Our target is the 14 kDa subunit of replication protein A from a mollusc, or possibly one domain of it. The site we are looking at brings together strands, a loop and a helical stretch, and our binder is a nanobody of 124 residues.

Here is the target: MDNFARPRINGAMLSSYQGRNVCLLGVAKYVDNSGKFFTIHTSDGQDVKVEMQEPLNEYVAGLTEVHGTVNKNSIVCENYIVFSDEASGTFNMELYNQAVELQTKLPNHYITGVTQE

And here is the starting nanobody: QVQLQESGGGLVQAGGSLRLSCAASGRTIRTYNIGWFRQAPGKEREFVATVDRLLGETVYADFVKGRFTLSRDNAKNMVYLQMNSLKPEDTAVYYCGAIRISVLSTSAEDVDYWGQGTQVTVSS

Backbone model:
Amino acid sequence: MDNFARPRINGAMLSSYQGRNVCLLGVAKYVDNSGKFFTIHTSDGQDVKVEMQEPLNEYVAGLTEVHGTVNKNSIVCENYIVFSDEASGTFNMELYNQAVELQTKLPNHYITGVTQE
Amino acid sequence: QVQLQESGGGLVQAGGSLRLSCAASGRTIRTYNIGWFRQAPGKEREFVATVDRLLGETVYADFVKGRFTLSRDNAKNMVYLQMNSLKPEDTAVYYCGAIRISVLSTSAEDVDYWGQGTQVTVSS
Repeated sequence: MDNFARPRINGAMLSSYQGRNVCLLGVAKYVDNSGKFFTIHTSDGQDVKVEMQEPLNEYVAGLTEVHGTVNKNSIVCENYIVFSDEASGTFNMELYNQAVELQTKLPNHYITGVTQE
Repeated sequence: QVQLQESGGGLVQAGGSLRLSCAASGRTIRTYNIGWFRQAPGKEREFVATVDRLLGETVYADFVKGRFTLSRDNAKNMVYLQMNSLKPEDTAVYYCGAIRISVLSTSAEDVDYWGQGTQVTVSS
């Protein structure tokens, strides 16, 4: 049975998820001058390039969730969501990263039991 | 709105220490990073130190060189700047400033709220 949920990963997990569609949450902090990519500082403290399929023409910074496909050391972006200041002010990155790492230790049992198909 | 009040400035001999305090209050304080800036006579206001709450990091200007330490008391909404090994060139008015948590900047141009400032004078 395929898992319909997009797996949540951190920076250290990129090599294990090559070619897969993932959710990568972190802090967006650098947008290339041409808008072709931005850098996300992941929940485990790594800087990952997010490659845009269409150039950005807006500022992207702060707590951001990226949905995309892993390509080597980067993510090819399909969608992203920038969190509001209010949501960001209550977010706990350390706790989030612990949850991501726990999920990888209990992948099918935990995910299937909580989210169902 | 954020309200900021600095204290702890004064006159100190070179090589000495001071601890600055910033009391922060307001309905939206959780949505800001509170940091320290300074302005010497004839110069522009420059970044000193902040805690970036999203990155979970303390960021210092290069001129600090390990002499200043920033700390927080979250229960009291206080931010402190411990300044050691002070030099005459550290003489300035020190301000705390609030930058929105999502902006990720250390530029004075991005500060939304300033305190009134506290004078630090380091004598030879």

Every structure and binding outcome here comes from computation, not experiment. Numbering runs sequentially along each chain, without an antibody scheme.

At the start, the binder's Leu54, Leu55 and Leu104 gather around target Val27, on the strands. Its Thr31, Ile101 and Ser102 meet target Asp85, in the helical stretch, while its Arg53 reaches target Gly89. Each mutant is built from and compared with the best design so far, which we call the reference.

## Mutant 1

We begin with Leu55Met/Ser102Trp/Leu104Lys, and predicted binding worsens sharply. In the reference, Leu55 in CDR2 rests against target Val27 and His41. In CDR3, Leu104 lies against target Val27 and Lys29, and Ser102 hydrogen-bonds to target Asp85. The mutant cannot be placed reliably. Losing the hydroxyl and putting a charge near target Lys29 are both plausible causes.

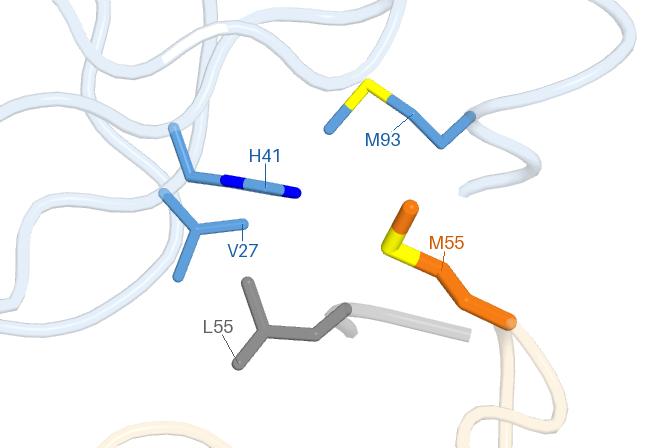
Leu55Met is overlaid on the reference pose near target Val27, His41 and Met93, with the old side chain gray, the new one orange and target residues blue. Dashes in these pictures mark polar contacts in a single prediction; the text follows the consensus of the predictions, so the two can differ.

## Mutant 2

The binder bearing Thr31Ala/Leu104Phe/Ala108Pro is predicted to hold the target about as tightly as the reference does. In CDR1, Ala31 keeps the threonine's contact with target Asp85 and adds Glu86. Phe104 loses the leucine's steady contact with target Val27 and Lys29, and binder position 108 has no lasting partner either way. Gain and loss may cancel, and the reference stays.

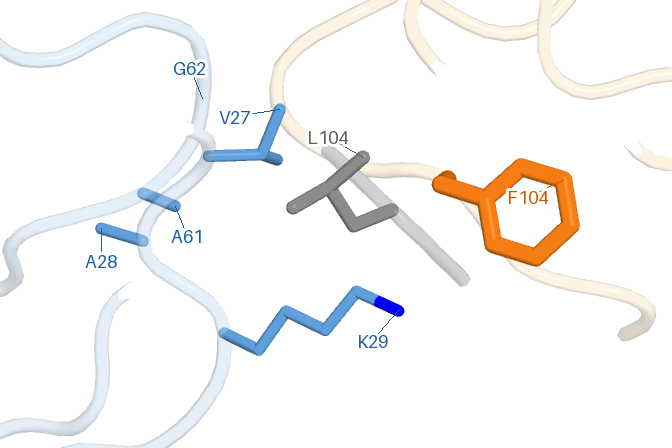
Leu104Phe is shown with target Val27, Ala28 and Lys29.

## Mutant 3

In predicted binding, Leu54Ile/Ser102Gly/Val103Met falls far short of the reference. Leu54 in CDR2 normally nestles against target Val27, Gly62 and Ser88, while Val103 in CDR3 has no regular partner. Now no convincing complex emerges. Isoleucine branches closer to the backbone and may fit poorly, and glycine lacks the hydroxyl that bonds to target Asp85.

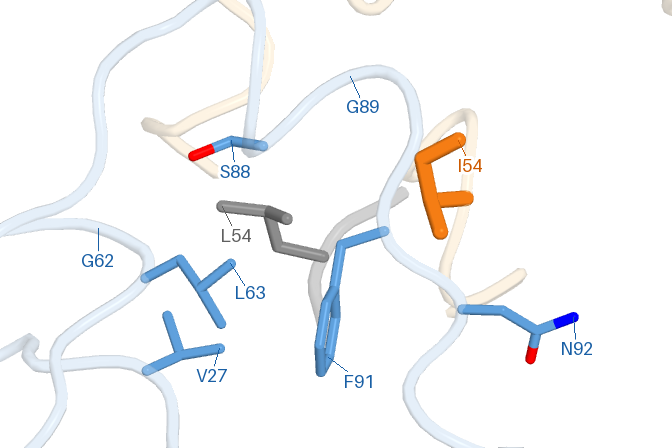
Leu54Ile is laid onto the reference pose beside target Val27, Gly62 and Ser88.

## Mutant 4

Arg30Asn/Arg53Tyr/Ile101His is, by prediction, probably a much worse binder. Beforehand, Arg30 in CDR1 grazes target Gly89 and Thr90, Arg53 in CDR2 hydrogen-bonds to the Gly89 backbone, and Ile101 in CDR3 sits against target Asp85 and Ser88. Afterwards, the binder's placement is uncertain. The new rings may fit badly against the helix, but we cannot single out either.

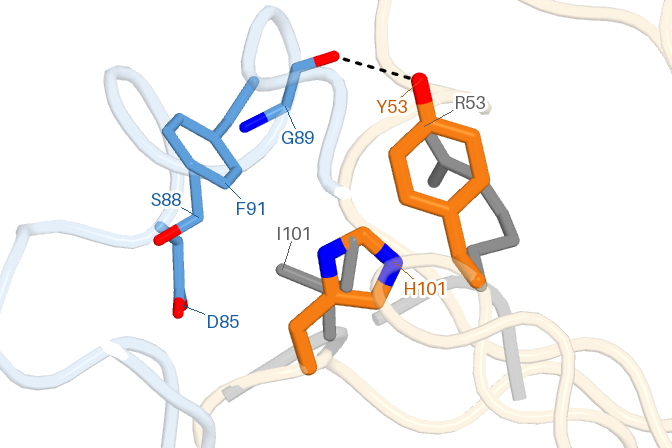
Arg53Tyr and Ile101His appear with target Asp85, Ser88, Gly89 and Phe91.

## Mutant 5

It would seem that Arg30Ser/Asp52Asn leaves predicted affinity higher. Ser30 brushes target Gly89, where arginine also brushed Thr90, and position 52 in CDR2 has no stable target contact before or after. Both mutations replace a charged side chain with a neutral polar one, but the contacts do not explain the gain. We carry both into the new reference.

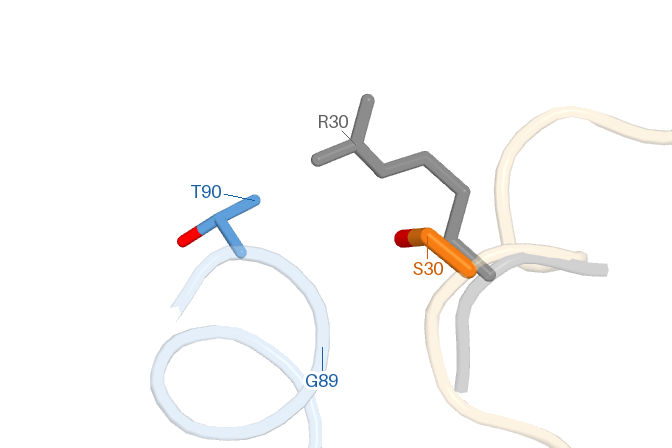
Arg30Ser is shown beside target Gly89 and Thr90.

## Mutant 6

Next comes Arg100Glu/Ile101His, and modelled binding worsens greatly. Arg100 in CDR3 lightly touches target Asp85 in the reference, with Ile101 packed alongside. The mutant has no dependable pose. Glutamate could repel that aspartate, and histidine puts a polar ring in place of a hydrocarbon, so either may contribute.

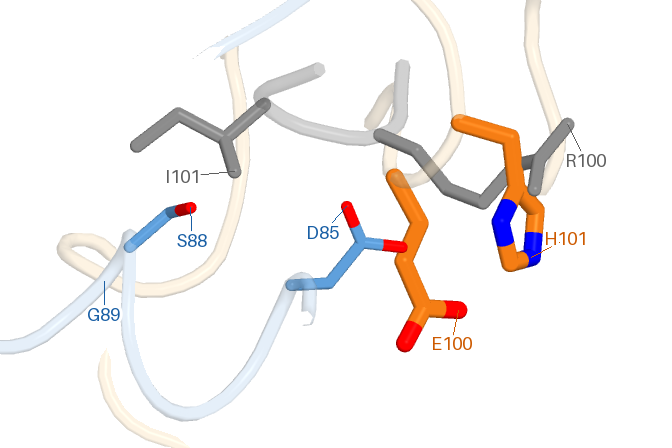
Arg100Glu and Ile101His are overlaid on the reference pose near target Asp85, Ser88 and Gly89.

## Mutant 7

The binder bearing Leu55Glu/Arg100Ile is expected to engage the target far less tightly than the reference. No clear arrangement replaces the old one. Glutamate brings a charge to where leucine covered target Val27 and His41, and stripping water from a charge is costly. Isoleucine, meanwhile, removes a positive charge near target Asp85. Both effects could matter.

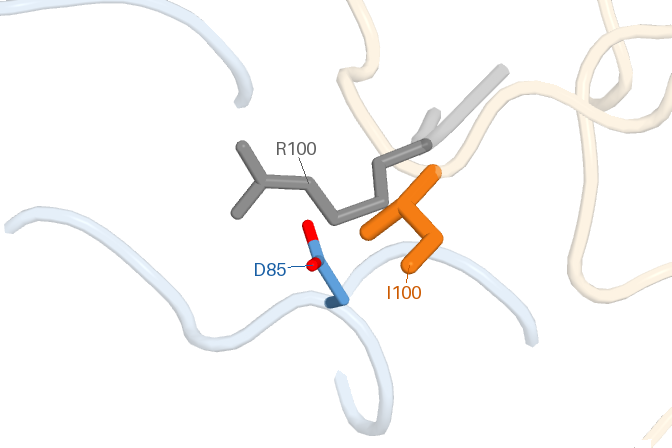
Arg100Ile is placed on the reference pose next to target Asp85.

## Mutant 8

The Ile101Met/Leu104Gln mutant badly underperforms the reference in computed binding. These positions originally meet opposite parts of the site, Ile101 at target Asp85 and Ser88, and Leu104 at target Val27 and Lys29. Without a trustworthy new pose, we can only suggest that methionine is too flexible, or glutamine too polar, to do the same job.

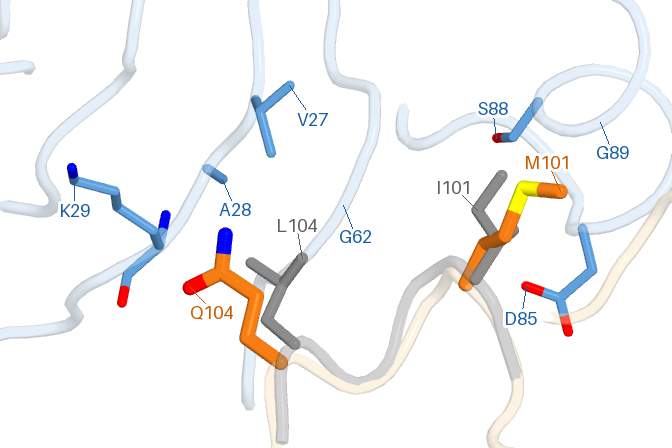
Ile101Met and Leu104Gln are laid onto the reference pose with target Val27, Lys29, Asp85 and Ser88.

## Mutant 9

For Leu55Ala/Ile101Phe/Ser102Gly, the prediction is that we probably have a far weaker binder. Its position on the target is unresolved. Alanine shortens the side chain that reached target Val27 and His41, phenylalanine may crowd Asp85 and Ser88, and glycine gives up the side-chain hydrogen bond to Asp85. We cannot separate these effects.

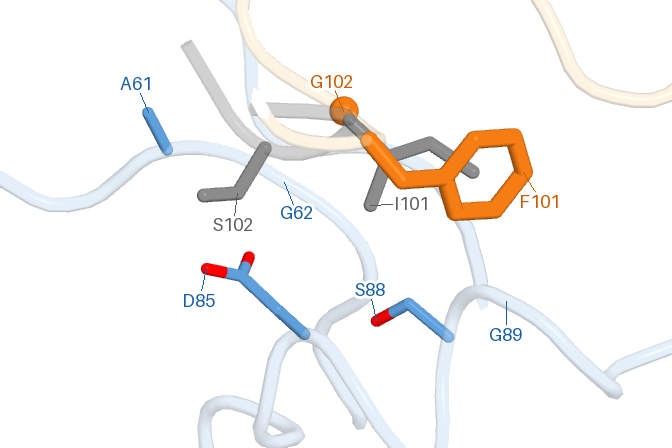
Ile101Phe and Ser102Gly are overlaid on the reference pose near target Gly62, Asp85 and Ser88.

## Mutant 10

Ile101Leu/Ser102Leu appears to leave computed affinity much lower. Again there is no reliable complex. Leucine at binder position 101 keeps the hydrophobic character but changes the shape offered to target Asp85 and Ser88. At 102, it replaces a small hydrogen-bond donor with a larger, greasy group, probably a poor neighbour for the aspartate.

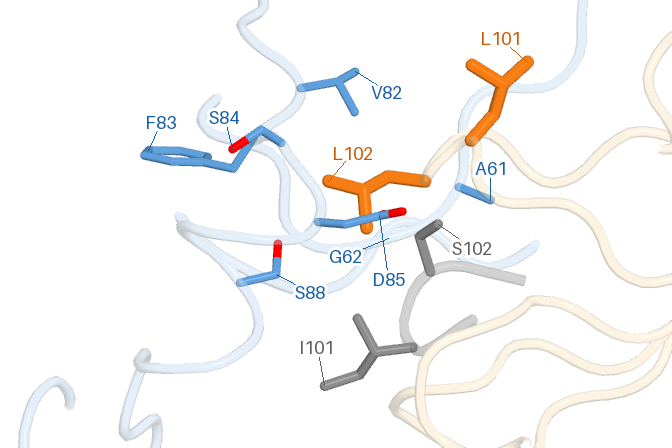
Ile101Leu and Ser102Leu are shown with target Phe83, Ser84, Asp85 and Ser88.

## Mutant 11

Now we turn to Thr31Ala/Leu104Phe/Asp112Leu, and predicted binding improves. Ala31 lies against target Asp85 and Glu86, as Thr31 does in the current reference. Phe104 loses steady contact with target Val27 and Lys29, and position 112 in CDR3 has no settled contact in either form. Elsewhere, binder Ser30 now packs against target Gly89.

Recall that mutant 2 shared two of these mutations and was neutral. The difference could lie in Asp112Leu, the absence of Ala108Pro, or the changed background. All three mutations join the reference.

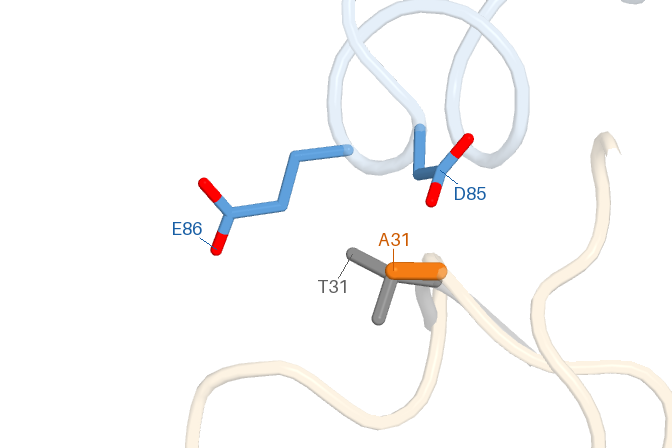
Thr31Ala appears beside target Asp85 and Glu86.

## Mutant 12

With Ser30Gly/Leu54Pro, the binder is modelled as gripping the target far more loosely than the reference. Ser30 had rested on target Gly89, and Leu54 on Val27, Gly62 and Ser88, but now no pose is convincing. Glycine loosens a backbone and proline constrains it, so loop shape may suffer along with packing.

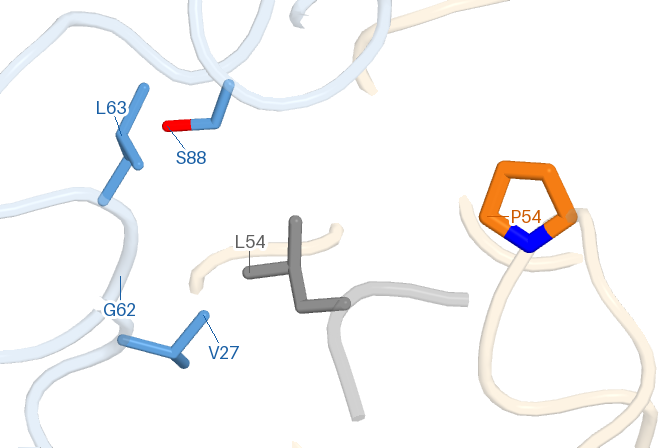
Leu54Pro is set onto the reference pose among target Val27, Gly62, Leu63 and Ser88.

## Mutant 13

The Thr28Ser/Arg53Lys mutant outperforms the reference in predicted binding. Position 28 in CDR1 just skims target Glu86 before and after. Lys53 gives up arginine's hydrogen bond to the backbone of target Gly89 and finds no steady replacement. Yet binder Phe104 now settles against target Val27 and Lys29. Perhaps a small shift trades the hydrogen bond for better packing, though neither mutation is tested alone. Both are carried forward.

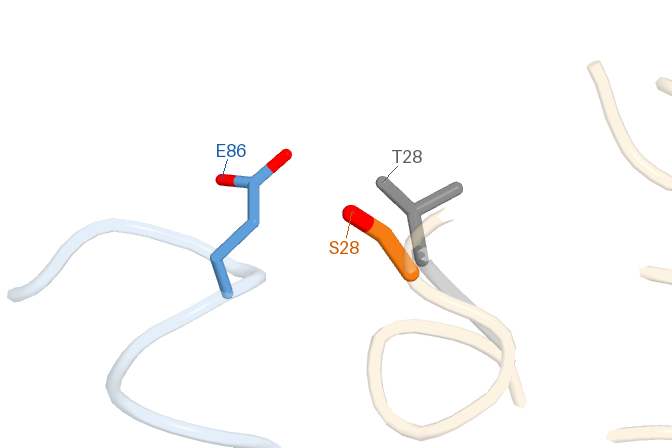
Thr28Ser is shown next to target Glu86.

## Mutant 14

Ser30Asp/Leu54Lys is computed to be, in all likelihood, a much poorer binder. It finds no well-defined seat on the target. Aspartate puts a charge where serine met target Gly89, and lysine puts one where leucine fitted against Val27, Gly62 and Ser88. None of these target residues offers a countercharge, which may explain the loss.

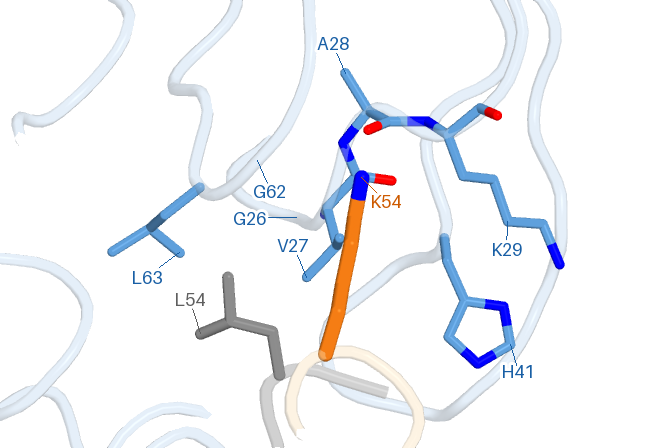
Leu54Lys is overlaid on the reference pose near target Val27, Lys29, His41 and Gly62.

## Mutant 15

It would seem that Leu54Gly/Ile101His leaves predicted affinity far lower. The complex is too uncertain to read new contacts from. Glycine deletes the side chain spanning target Val27, Gly62 and Ser88, while histidine replaces the isoleucine against Asp85 and Ser88. Packing is plausibly weakened on both strands and helix.

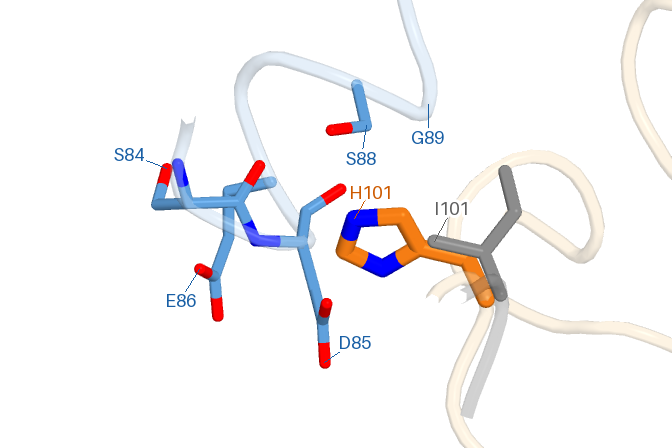
Ile101His is laid onto the reference pose beside target Asp85, Ser88 and Gly89.

## What this target wants

The best design is mutant 13, which carries Thr28Ser/Arg30Ser/Thr31Ala/Asp52Asn/Arg53Lys/Leu104Phe/Asp112Leu relative to the start. It is predicted to bind far better than the starting nanobody, and its interface is modelled with confidence.

Here is its sequence: QVQLQESGGGLVQAGGSLRLSCAASGRSISAYNIGWFRQAPGKEREFVATVNKLLGETVYADFVKGRFTLSRDNAKNMVYLQMNSLKPEDTAVYYCGAIRISVFSTSAEDVLYWGQGTQVTVSS

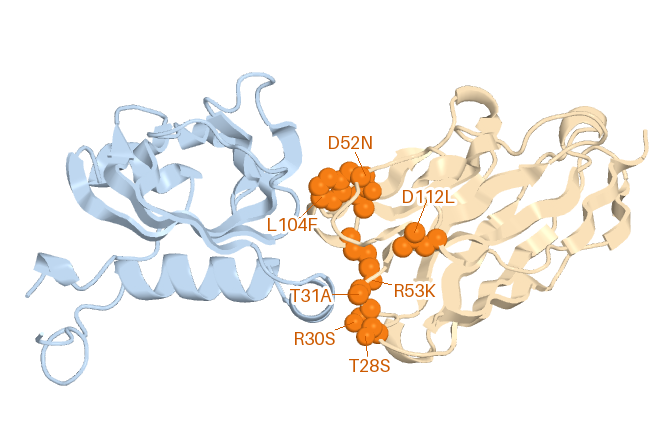
The whole final complex shows the target in pale blue and the binder in pale orange, with side chains that differ from the start as orange spheres.

The predictions favor hydrophobic cover around target Val27, supplied by the binder's Leu54, Leu55 and either leucine or phenylalanine at 104. Around target Asp85, they favor a binder with Ile101 for packing, Ser102 for a hydrogen bond and Arg100, which forms a salt bridge in the final model. Small, neutral side chains suit CDR1, with Ser30 against target Gly89 and Ala31 against Asp85. The hydrogen bond from binder Arg53 appears dispensable.

Every mutant with a large predicted loss alters at least one of binder Leu54, Leu55 and Ile101, and every improvement preserves them, along with Arg100 and Ser102. Because mutations always come in groups, each residue's importance remains an inference. Still, the predictions favor varying the rim and keeping this core, avoiding charges at its leucines, rings at 101 and loss of the hydroxyl at 102.